The target is a bacterial ATP-binding protein, or possibly one domain of it: MGKITSPAEMDQLEKLILFVTKHAKDAGYNPRRVREIELATEEALVNIFHYAYPGAAGVVRVACEKTDDEFLVEISDDGIPFNVLVLPDPDLSLDISERDPGGLGVFFMKKMADNYRYRRDKDSNVLTLEFRKTQKG

The starting design is an 82-residue minibinder: MTREEFLELSREVLVEQFVKLGFSRKKSEEYADELVDGEAGALSNLEAFMYVFVDFFEKHDLPTPISPSYVVEQAVERYKNR

Modelled complex:
Amino acid sequence: MGKITSPAEMDQLEKLILFVTKHAKDAGYNPRRVREIELATEEALVNIFHYAYPGAAGVVRVACEKTDDEFLVEISDDGIPFNVLVLPDPDLSLDISERDPGGLGVFFMKKMADNYRYRRDKDSNVLTLEFRKTQKG
Amino acid sequence: MTREEFLELSREVLVEQFVKLGFSRKKSEEYADELVDGEAGALSNLEAFMYVFVDFFEKHDLPTPISPSYVVEQAVERYKNR
């Protein structure tokens, strides 16, 4: 599939998302699934932009892979160790109008992806999101 | 904040986002109104709220979705600054 590296900054978000969009479309994913892939990836990237490089500049890397059954988005940074997947789920009983927005992005990312995993690979955080072509259950 | 206040602020955020994406003011307001109508039916369910956005962008074949978490964050920020 492909790989892109960019500064870990909000002004790079559209470029990074368009890269993922192109590869998801090329892999044969339908329009609805492409929108889900985009939103999940956006939420993952925003977390990296906020947390990976406190007080410093850094890079983010996005790689797309395809298997027969799945599309994979791998997002990595060289920032401080941070496993976004251990953040607590938001309180599902609260009305949108009454809640702090913290944690919503990670929740949405987890709902859109069919699977997700984190590893610390030497000096890098690596988050992998997996998306099946078929409708998830 | 009340549901009505949230929906008003969400509409403001959405109009601005659609204008930034290059739509006319009129079209941006039409899109924002449609999206807010969807939001109003989903305020008590996070997953349903998220899918209001997915459904909207798929329906209109828009190239870059507006994140539901972003809309909530901006609405809360505006409410705090009133």
């Amino acid at each position: 599939m492909g790989k892109i590296t960019s500064p870990a900054e909000m002004d790079q978000l559209e470029k990074l998302i368009l890269f993922v969009t192109k590869h998801a479309k090329d892999a044969g994913y339908n329009p609805r699934r492409v929108r889900e892939i985009e939103l999940a990836t956006e939420e993952a990237l925003v977390n990296i932009f906020h947390y990976a490089y406190p007080g410093a500049a850094g890079v983010v890397r996005v790689a797309c892979e395809k298997t027969d059954d799945e599309f994979l988005v791998e997002i990595s940074d060289d920032g401080i160790p941070f496993n976004v997947l251990v953040l607590p789920d938001p309180d599902l009983s609260l009305d949108i109008s009454e809640r702090d927005p913290g944690g919503l992005g990670v929740f949405f990312m987890k709902k859109m992806a069919d699977n997700y995993r984190y590893r610390r690979d030497k000096d890098s955080n690596v988050l992998t999101l997996e998306f099946r072509k078929t409708q998830k259950g | 904040m009340t549901r009505e206040e949230f929906l008003e602020l969400s509409r403001e955020v959405l109009v601005e986002q659609f204008v930034k994406l290059g739509f006319s003011r009129k079209k941006s307001e039409e899109y924002a109104d449609e999206l807010v109508d969807g939001e109003a039916g989903a305020l008590s369910n996070l997953e349903a709220f998220m899918y209001v956005f997915v459904d909207f962008f798929e329906k209109h074949d828009l190239p870059t979705p507006i994140s539901p978490s972003y809309v909530v964050e901006q609405a809360v920020e505006r409410y705090k600054n009133r």

The site is mostly helical. On the target, Arg32 and Arg35 lie near an acidic stretch of Glu36, Glu38, Glu42 and Glu43, while Leu39, Ile96, Leu104, Phe107, Phe108 and Met112 offer nonpolar surface. The binder meets it mainly with helices 3 and 4 and the adjoining loops. All structures and binding effects here are computed, not measured.

## Step 1: S67K

Binder Ser67, in the loop before helix 4, hydrogen-bonds to target Glu43. With lysine there, the modelled interaction is about unchanged. Lys67 forms a salt bridge with Glu43 and lies against target Glu42, but binder Tyr51 and Pro68 lose contacts, which may cancel the benefit. The starting design remains the current lead.

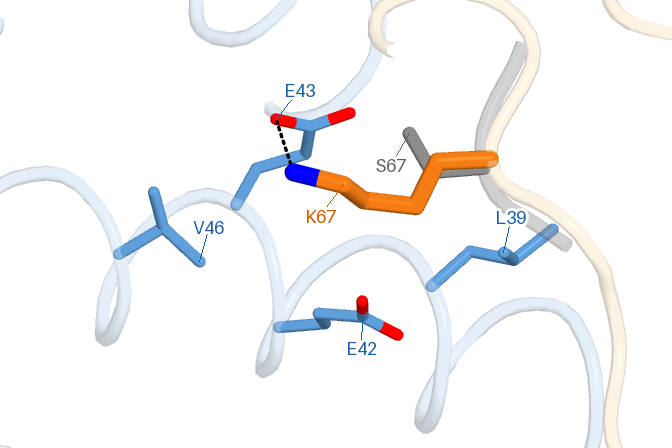
S67K near target Glu42 and Glu43, with the old side chain gray, the new one orange and target residues blue. In every panel, a dashed line is a polar contact in that particular model; the text follows the consensus of the predictions, so the two can differ.

## Step 2: L62I

In the same loop, binder Leu62 makes a backbone hydrogen bond to target Arg35. Isoleucine leaves the modelled interaction much as it was and is not kept. The bond survives, as expected for one that does not use the binder's side chain.

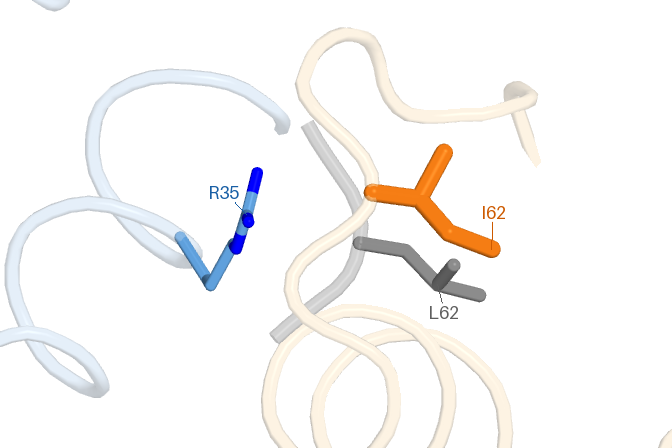
L62I beside target Arg35.

## Step 3: V54S

Val54, on binder helix 3, rests against target Arg32. The modelled interaction gets weaker with serine, so valine stays. Ser54 only grazes target Arg32 and Met112, and binder Tyr51 loses its hydrogen bond to target Glu36. A small polar group probably covers the arginine's hydrocarbon stem less well.

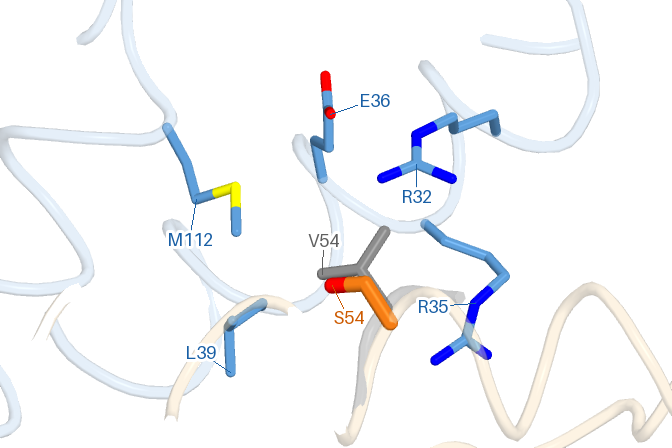
V54S with target Arg32, Glu36 and Met112.

## Step 4: S44W

Binder Ser44 sits in a loop, just brushing target Leu92 and Asp95. Tryptophan weakens the modelled interaction and is dropped. Despite its size, it hardly reaches Asp95. The Tyr51 bond disappears again, but it also did so harmlessly in step 1, so the contacts leave this result unexplained.

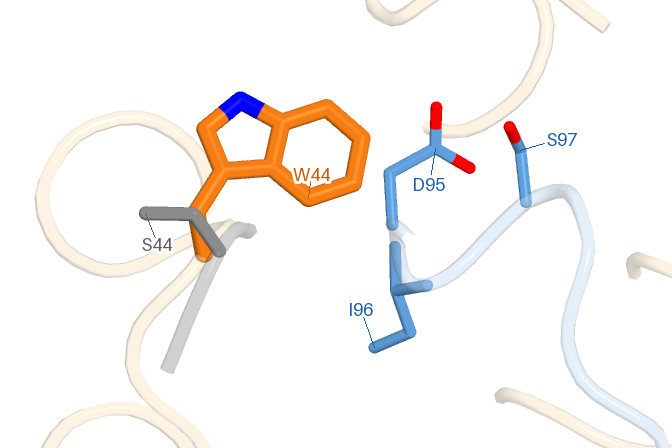
S44W near target Asp95, Ile96 and Ser97.

## Step 5: Y51D and S69G

Binder Tyr51 leans on and hydrogen-bonds to target Glu36, while Ser69, on helix 4, bonds to target Glu43 and touches Leu104 and Phe108. Together the mutations make no real difference to the modelled interaction, and neither is kept. Asp51 has almost no contact, but Gly69 holds Glu43 through its backbone. New packing of binder Val54 on target Leu39, and binder Tyr70 on target His50, may compensate.

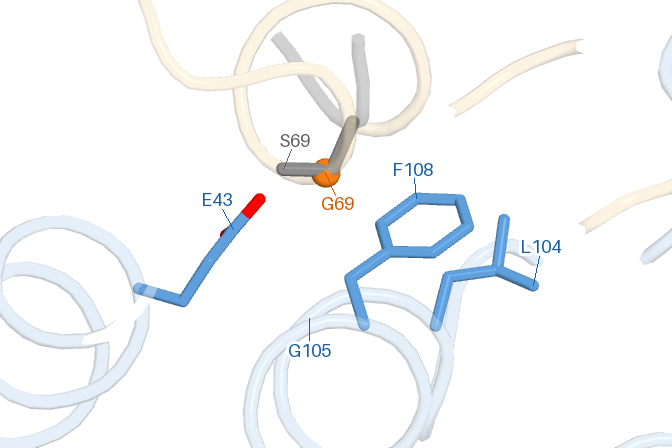
S69G with target Glu43, Leu104 and Phe108.

## Step 6: F49T

Phe49, on binder helix 3, lies against target Ile96. The modelled interaction holds level with threonine, and the current lead stands. Thr49 has no lasting contact, but binder Tyr51 and Val54 now reach target Met112, and binder Pro63 reaches target Leu18, perhaps offsetting the missing ring.

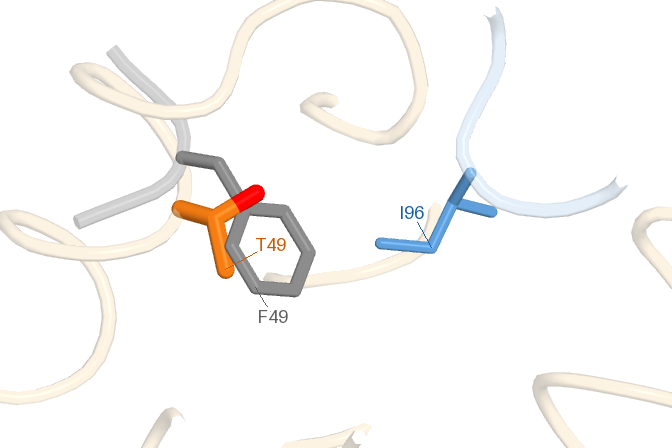
F49T near target Ile96.

## Step 7: L43I

Binder loop residue Leu43 both touches target Ile96 and shares a backbone-to-backbone hydrogen bond with it. Isoleucine produces a similar modelled interaction and is not adopted. The packing goes while the bond remains, suggesting that the backbone matters more here.

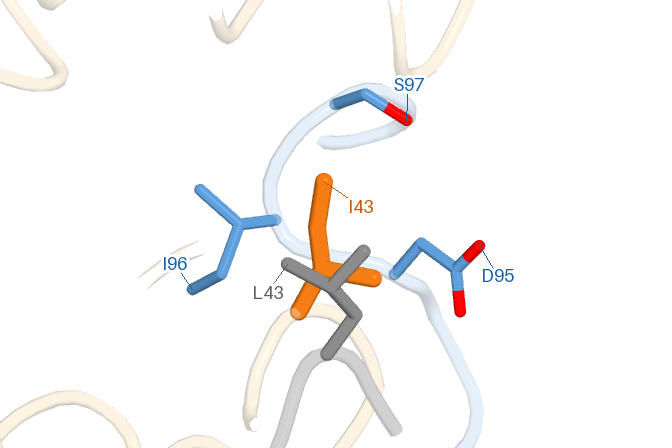
L43I beside target Asp95, Ile96 and Ser97.

## Step 8: L46W and S67K

Leu46, on binder helix 3, nestles among target Pro90, Leu92, Ile96, Arg99, Leu104 and Phe107. Its mutation accompanies the lysine swap at Ser67, the partner of target Glu43. The modelled interaction gets weaker, and both are discarded. Trp46 trades target Pro90 for Phe108, Lys67 again pairs with Glu43, and binder Arg3 loses its salt bridge to target Asp95. Since S67K alone was neutral, the likelier cause is a tryptophan too bulky for this pocket.

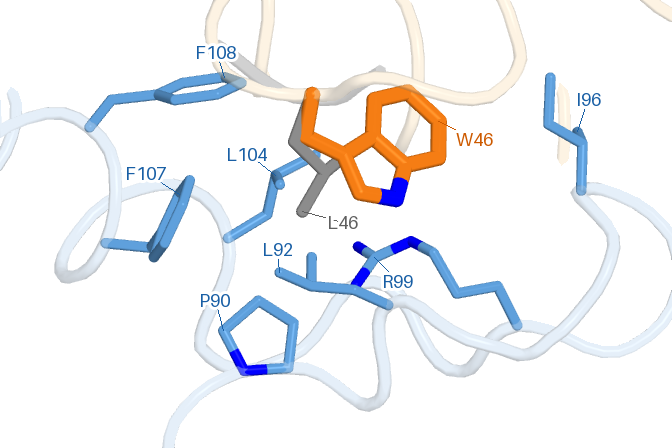
L46W among target Pro90, Leu92, Ile96, Arg99, Leu104, Phe107 and Phe108.

## Step 9: D55W and P68D

Binder Asp55 forms a salt bridge with target Arg32, and Pro68, on helix 4, sits against target Leu39 and Phe108. The modelled interaction becomes much weaker, and the pair is rejected. No reliable pose emerges, so new contacts cannot be read. Removing a charge pair and pushing an acid against nonpolar surface could each be responsible.

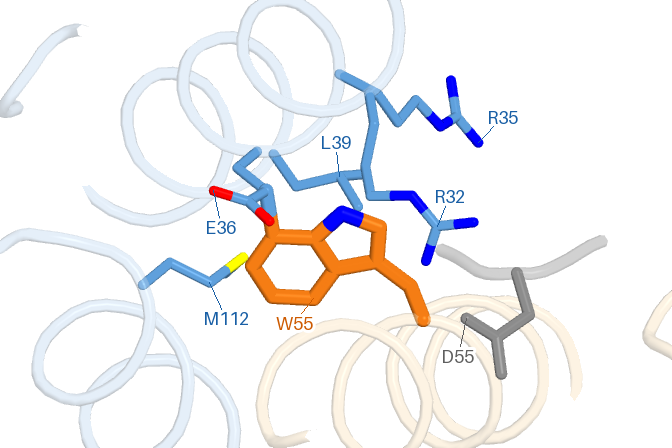
D55W with target Arg32, Arg35 and Glu36.

## Step 10: P68T and V72N

These helix 4 mutations replace binder Pro68, which touches target Leu39 and Phe108, and Val72, which touches target Ile96 and Leu104. The result is a far weaker modelled interaction, and neither is kept. The binder cannot be placed with confidence. Polar groups plausibly suit this greasy surface poorly, though the two effects cannot be separated.

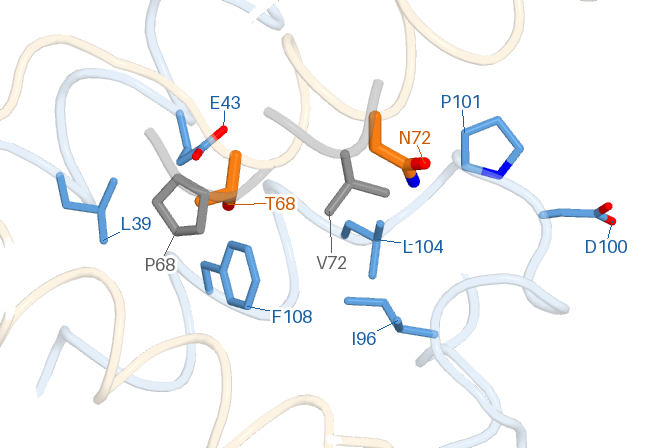
P68T and V72N with target Leu39, Ile96, Leu104 and Phe108.

## Step 11: E47K and E58Q

Two acids on binder helix 3 make salt bridges, Glu47 with target Lys111 and Glu58 with target Arg32. Mutating both weakens the modelled interaction greatly, so the current lead stands. The pose is uncertain, but Lys47 would face a like charge, while Gln58 would merely give up an attraction. Neither is tested alone.

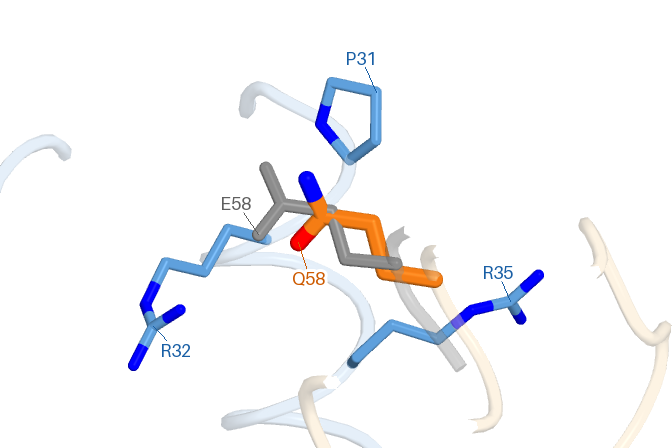
E58Q near target Pro31, Arg32 and Arg35.

## Step 12: F6R and S67E

Phe6, on binder helix 1, covers target Ile96 and Ser97, and binder Ser67 bonds to target Glu43. With both mutated, the modelled interaction is much weaker, and they are dropped. There is no trustworthy pose. Arg6 would put charge against a nonpolar residue and Glu67 would put an acid among acids, and either might be costly.

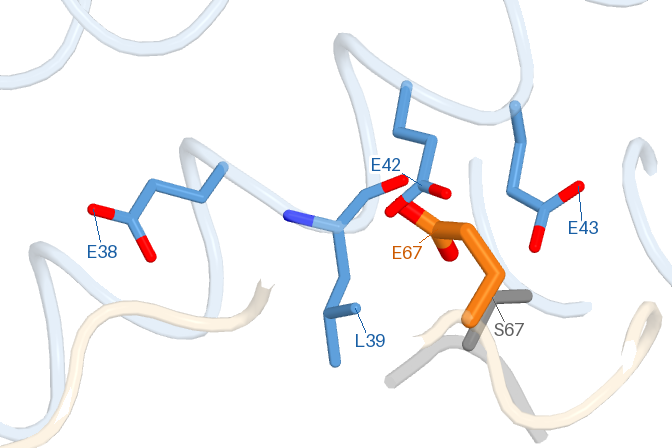
S67E, laid onto the earlier design's pose, with target Glu38, Glu42 and Glu43.

## Step 13: F49Y and M50A

On binder helix 3, Phe49 touches target Ile96, and Met50 lies across target Phe108, Lys111 and Met112. The modelled interaction gets much stronger, and this variant becomes the current lead. Tyr49 reaches both Ile96 and Phe108, while Ala50 touches only Phe108. Binder Tyr51 and Val54 gain target Met112 and binder Pro63 gains target Leu18, though binder Asp61 loses its salt bridge to target Arg35.

The smaller residue may let the helix settle while the ring extends its coverage. Neither mutation can take sole credit, and the same neighboring gains brought no net benefit in step 6.

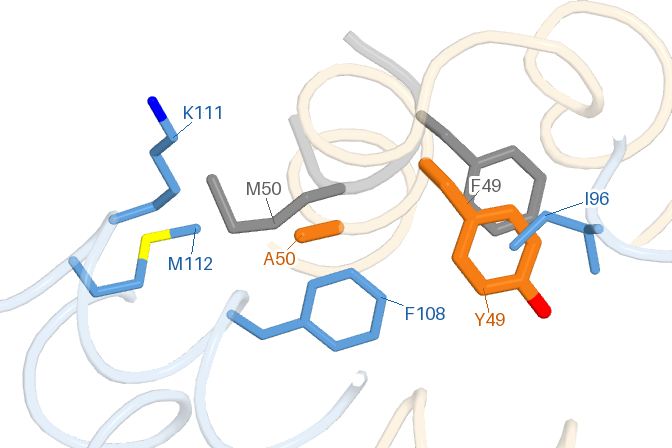
F49Y and M50A with target Ile96, Phe108, Lys111 and Met112.

## Step 14: P65L

In the current lead, binder loop residue Pro65 touches target Glu14. Leucine makes the modelled interaction stronger and is carried forward. Leu65 keeps Glu14 and adds target Ile17. Nearby, binder Thr64 bonds to the backbone of target Arg35 and meets target Leu39, and the backbone of binder Ser67 bonds to target Glu42. Leucine probably supplies extra nonpolar reach, and losing proline's rigid ring may let the loop fit better.

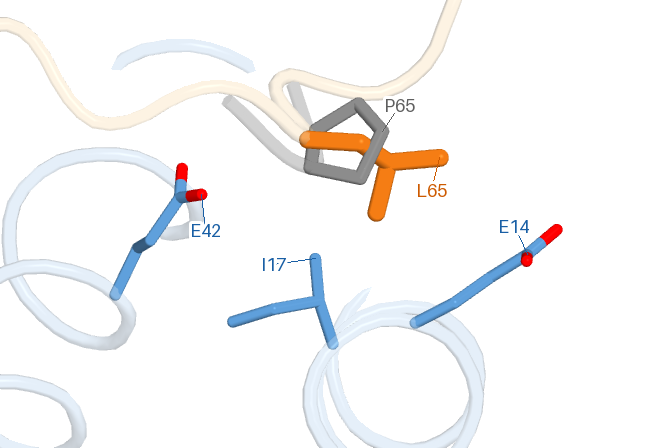
P65L with target Glu14, Ile17 and Glu42.

## Step 15: L43M and S67D

Binder Leu43 holds target Ile96, and binder Ser67 now bonds to both target Glu42 and Glu43. The modelled interaction weakens sharply, so neither mutation stays. Met43 preserves its contacts and adds target Ser97, whereas Asp67 sits close to both glutamates. Binder Leu46 also loses target Ile96 and Arg99. Charge repulsion is a likely cause, consistent with step 12, but neither step isolates the acid.

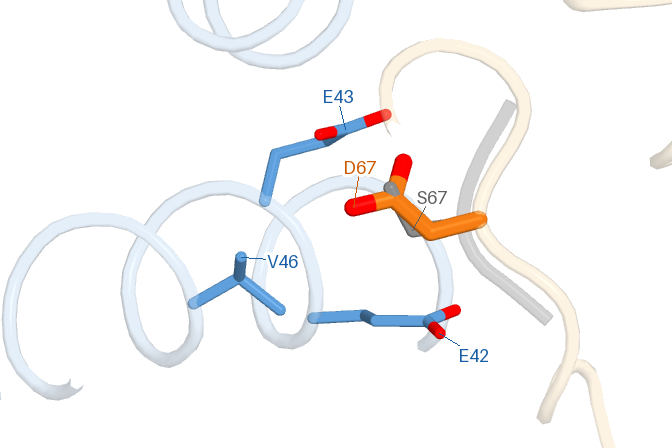
S67D beside target Glu42, Glu43 and Val46.

## Step 16: L43V and E58L

Binder Leu43 again contacts target Ile96, while binder Glu58 lies along target Arg32 and pairs with its charge. The modelled interaction scarcely moves, and the current lead is retained. Val43 keeps both the backbone bond and the packing. Leu58 spreads over target Pro31, Arg32 and Arg35, which may make up for the salt bridge.

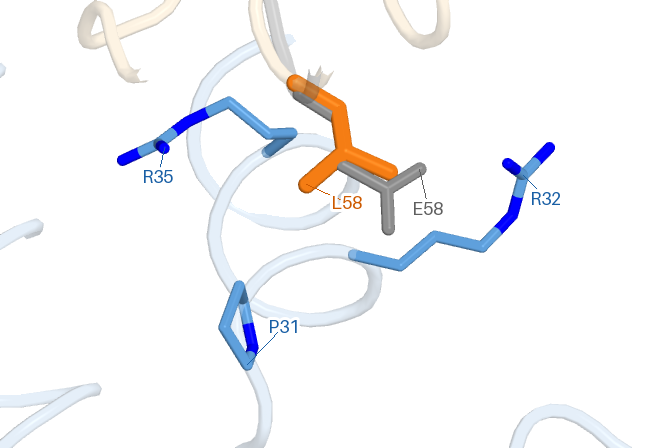
E58L with target Pro31, Arg32 and Arg35.

## Step 17: E58W

This time binder Glu58, the partner of target Arg32, is mutated alone. Tryptophan leaves the modelled interaction about the same and is not kept. Trp58 lies on target Pro31 and Arg32, so packing apparently can replace this salt bridge. That points more toward E47K in step 11, although glutamine might behave differently.

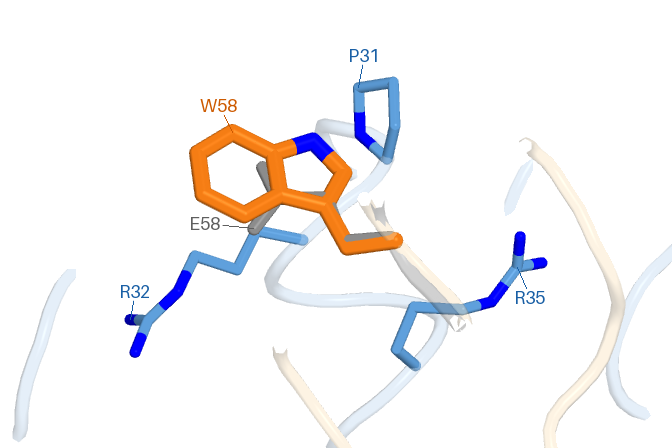
E58W with target Pro31, Arg32 and Arg35.

## Step 18: Y51L and P63N

Binder Tyr51 now touches target Glu36 and Met112 and hydrogen-bonds to Gln135, while binder loop residue Pro63 rests on target Leu18. The modelled interaction gets weaker, and the pair is set aside. Leu51 retains only Met112, Asn63 keeps Leu18 and adds a bond to target Glu38, and binder Glu47 loses its salt bridge to target Lys111. The losses may outweigh the new bond, but tyrosine was dispensable in step 5, so the cause is uncertain.

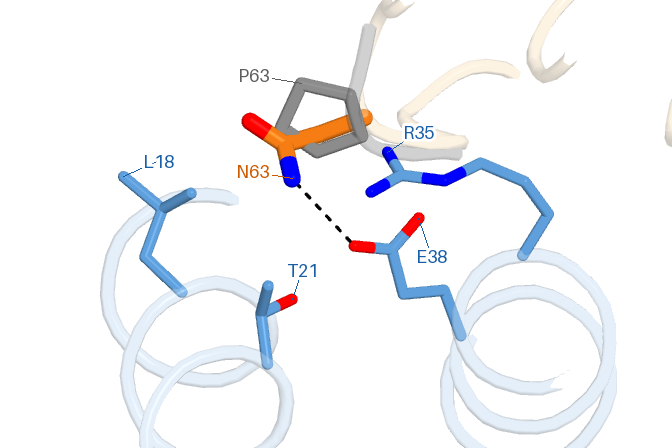
P63N with target Leu18, Thr21, Arg35 and Glu38.

## Step 19: F53W and Y70E

Phe53, on binder helix 3, only skims target Leu39, and Tyr70, on helix 4, touches target Met10. The modelled interaction is essentially unchanged, and neither mutation is adopted. Trp53 finds no consistent contact, while Glu70 keeps Met10 and hydrogen-bonds to target His50. Both positions seem peripheral.

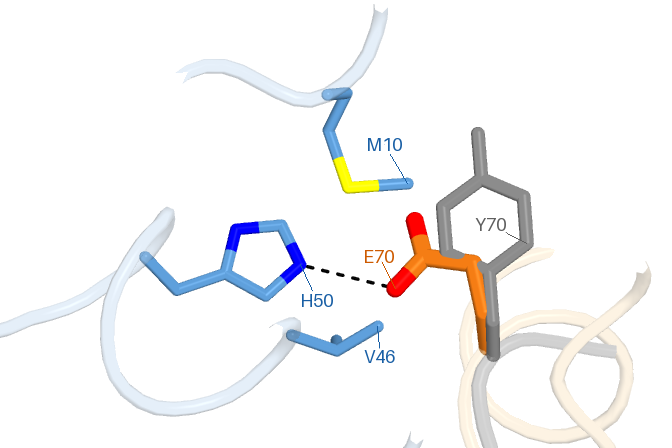
Y70E with target Met10, Val46 and His50.

## What this target wants

The best design comes from step 14 and carries F49Y, M50A and P65L. Its modelled interaction is much stronger than the starting design's, with a confidently predicted interface: MTREEFLELSREVLVEQFVKLGFSRKKSEEYADELVDGEAGALSNLEAYAYVFVDFFEKHDLPTLISPSYVVEQAVERYKNR

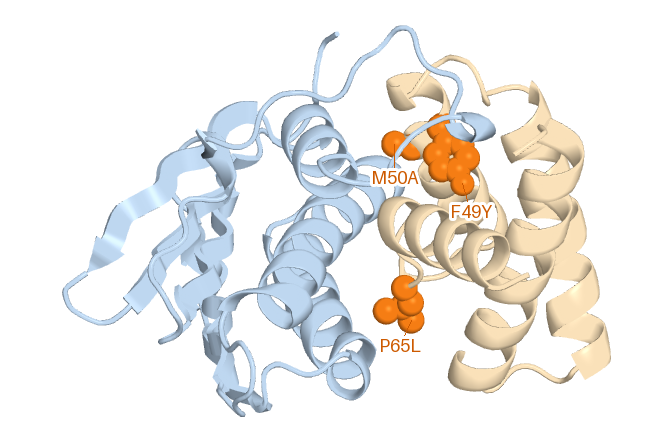
The whole final complex, with the target pale blue, the binder pale orange and side chains that differ from the start as orange spheres.

The predictions favor a well-fitted nonpolar core over target Ile96, Leu104, Phe107 and Phe108. On the binder, that means leucine at 46, tyrosine at 49 together with a small alanine at 50, and retaining Phe6, Pro68 and Val72, though those three were changed only in pairs. Binder Val54 covers target Arg32 and Met112, and binder Leu65 extends the interface to target Ile17.

Around this core, the predictions favor keeping binder Glu47 opposite target Lys111, binder Asp55 opposite target Arg32, and serines at 67 and 69 bonding to target Glu43. Binder positions 43 and 62 appear to work largely through their backbones, and 58 accepts either an acid or a large nonpolar group. The models argue against tryptophan at 44 or 46 and serine at 54 and, on the evidence of paired mutations, against an acid at 67, a positive charge at 47 and polar replacements for Phe6, Pro68 or Val72.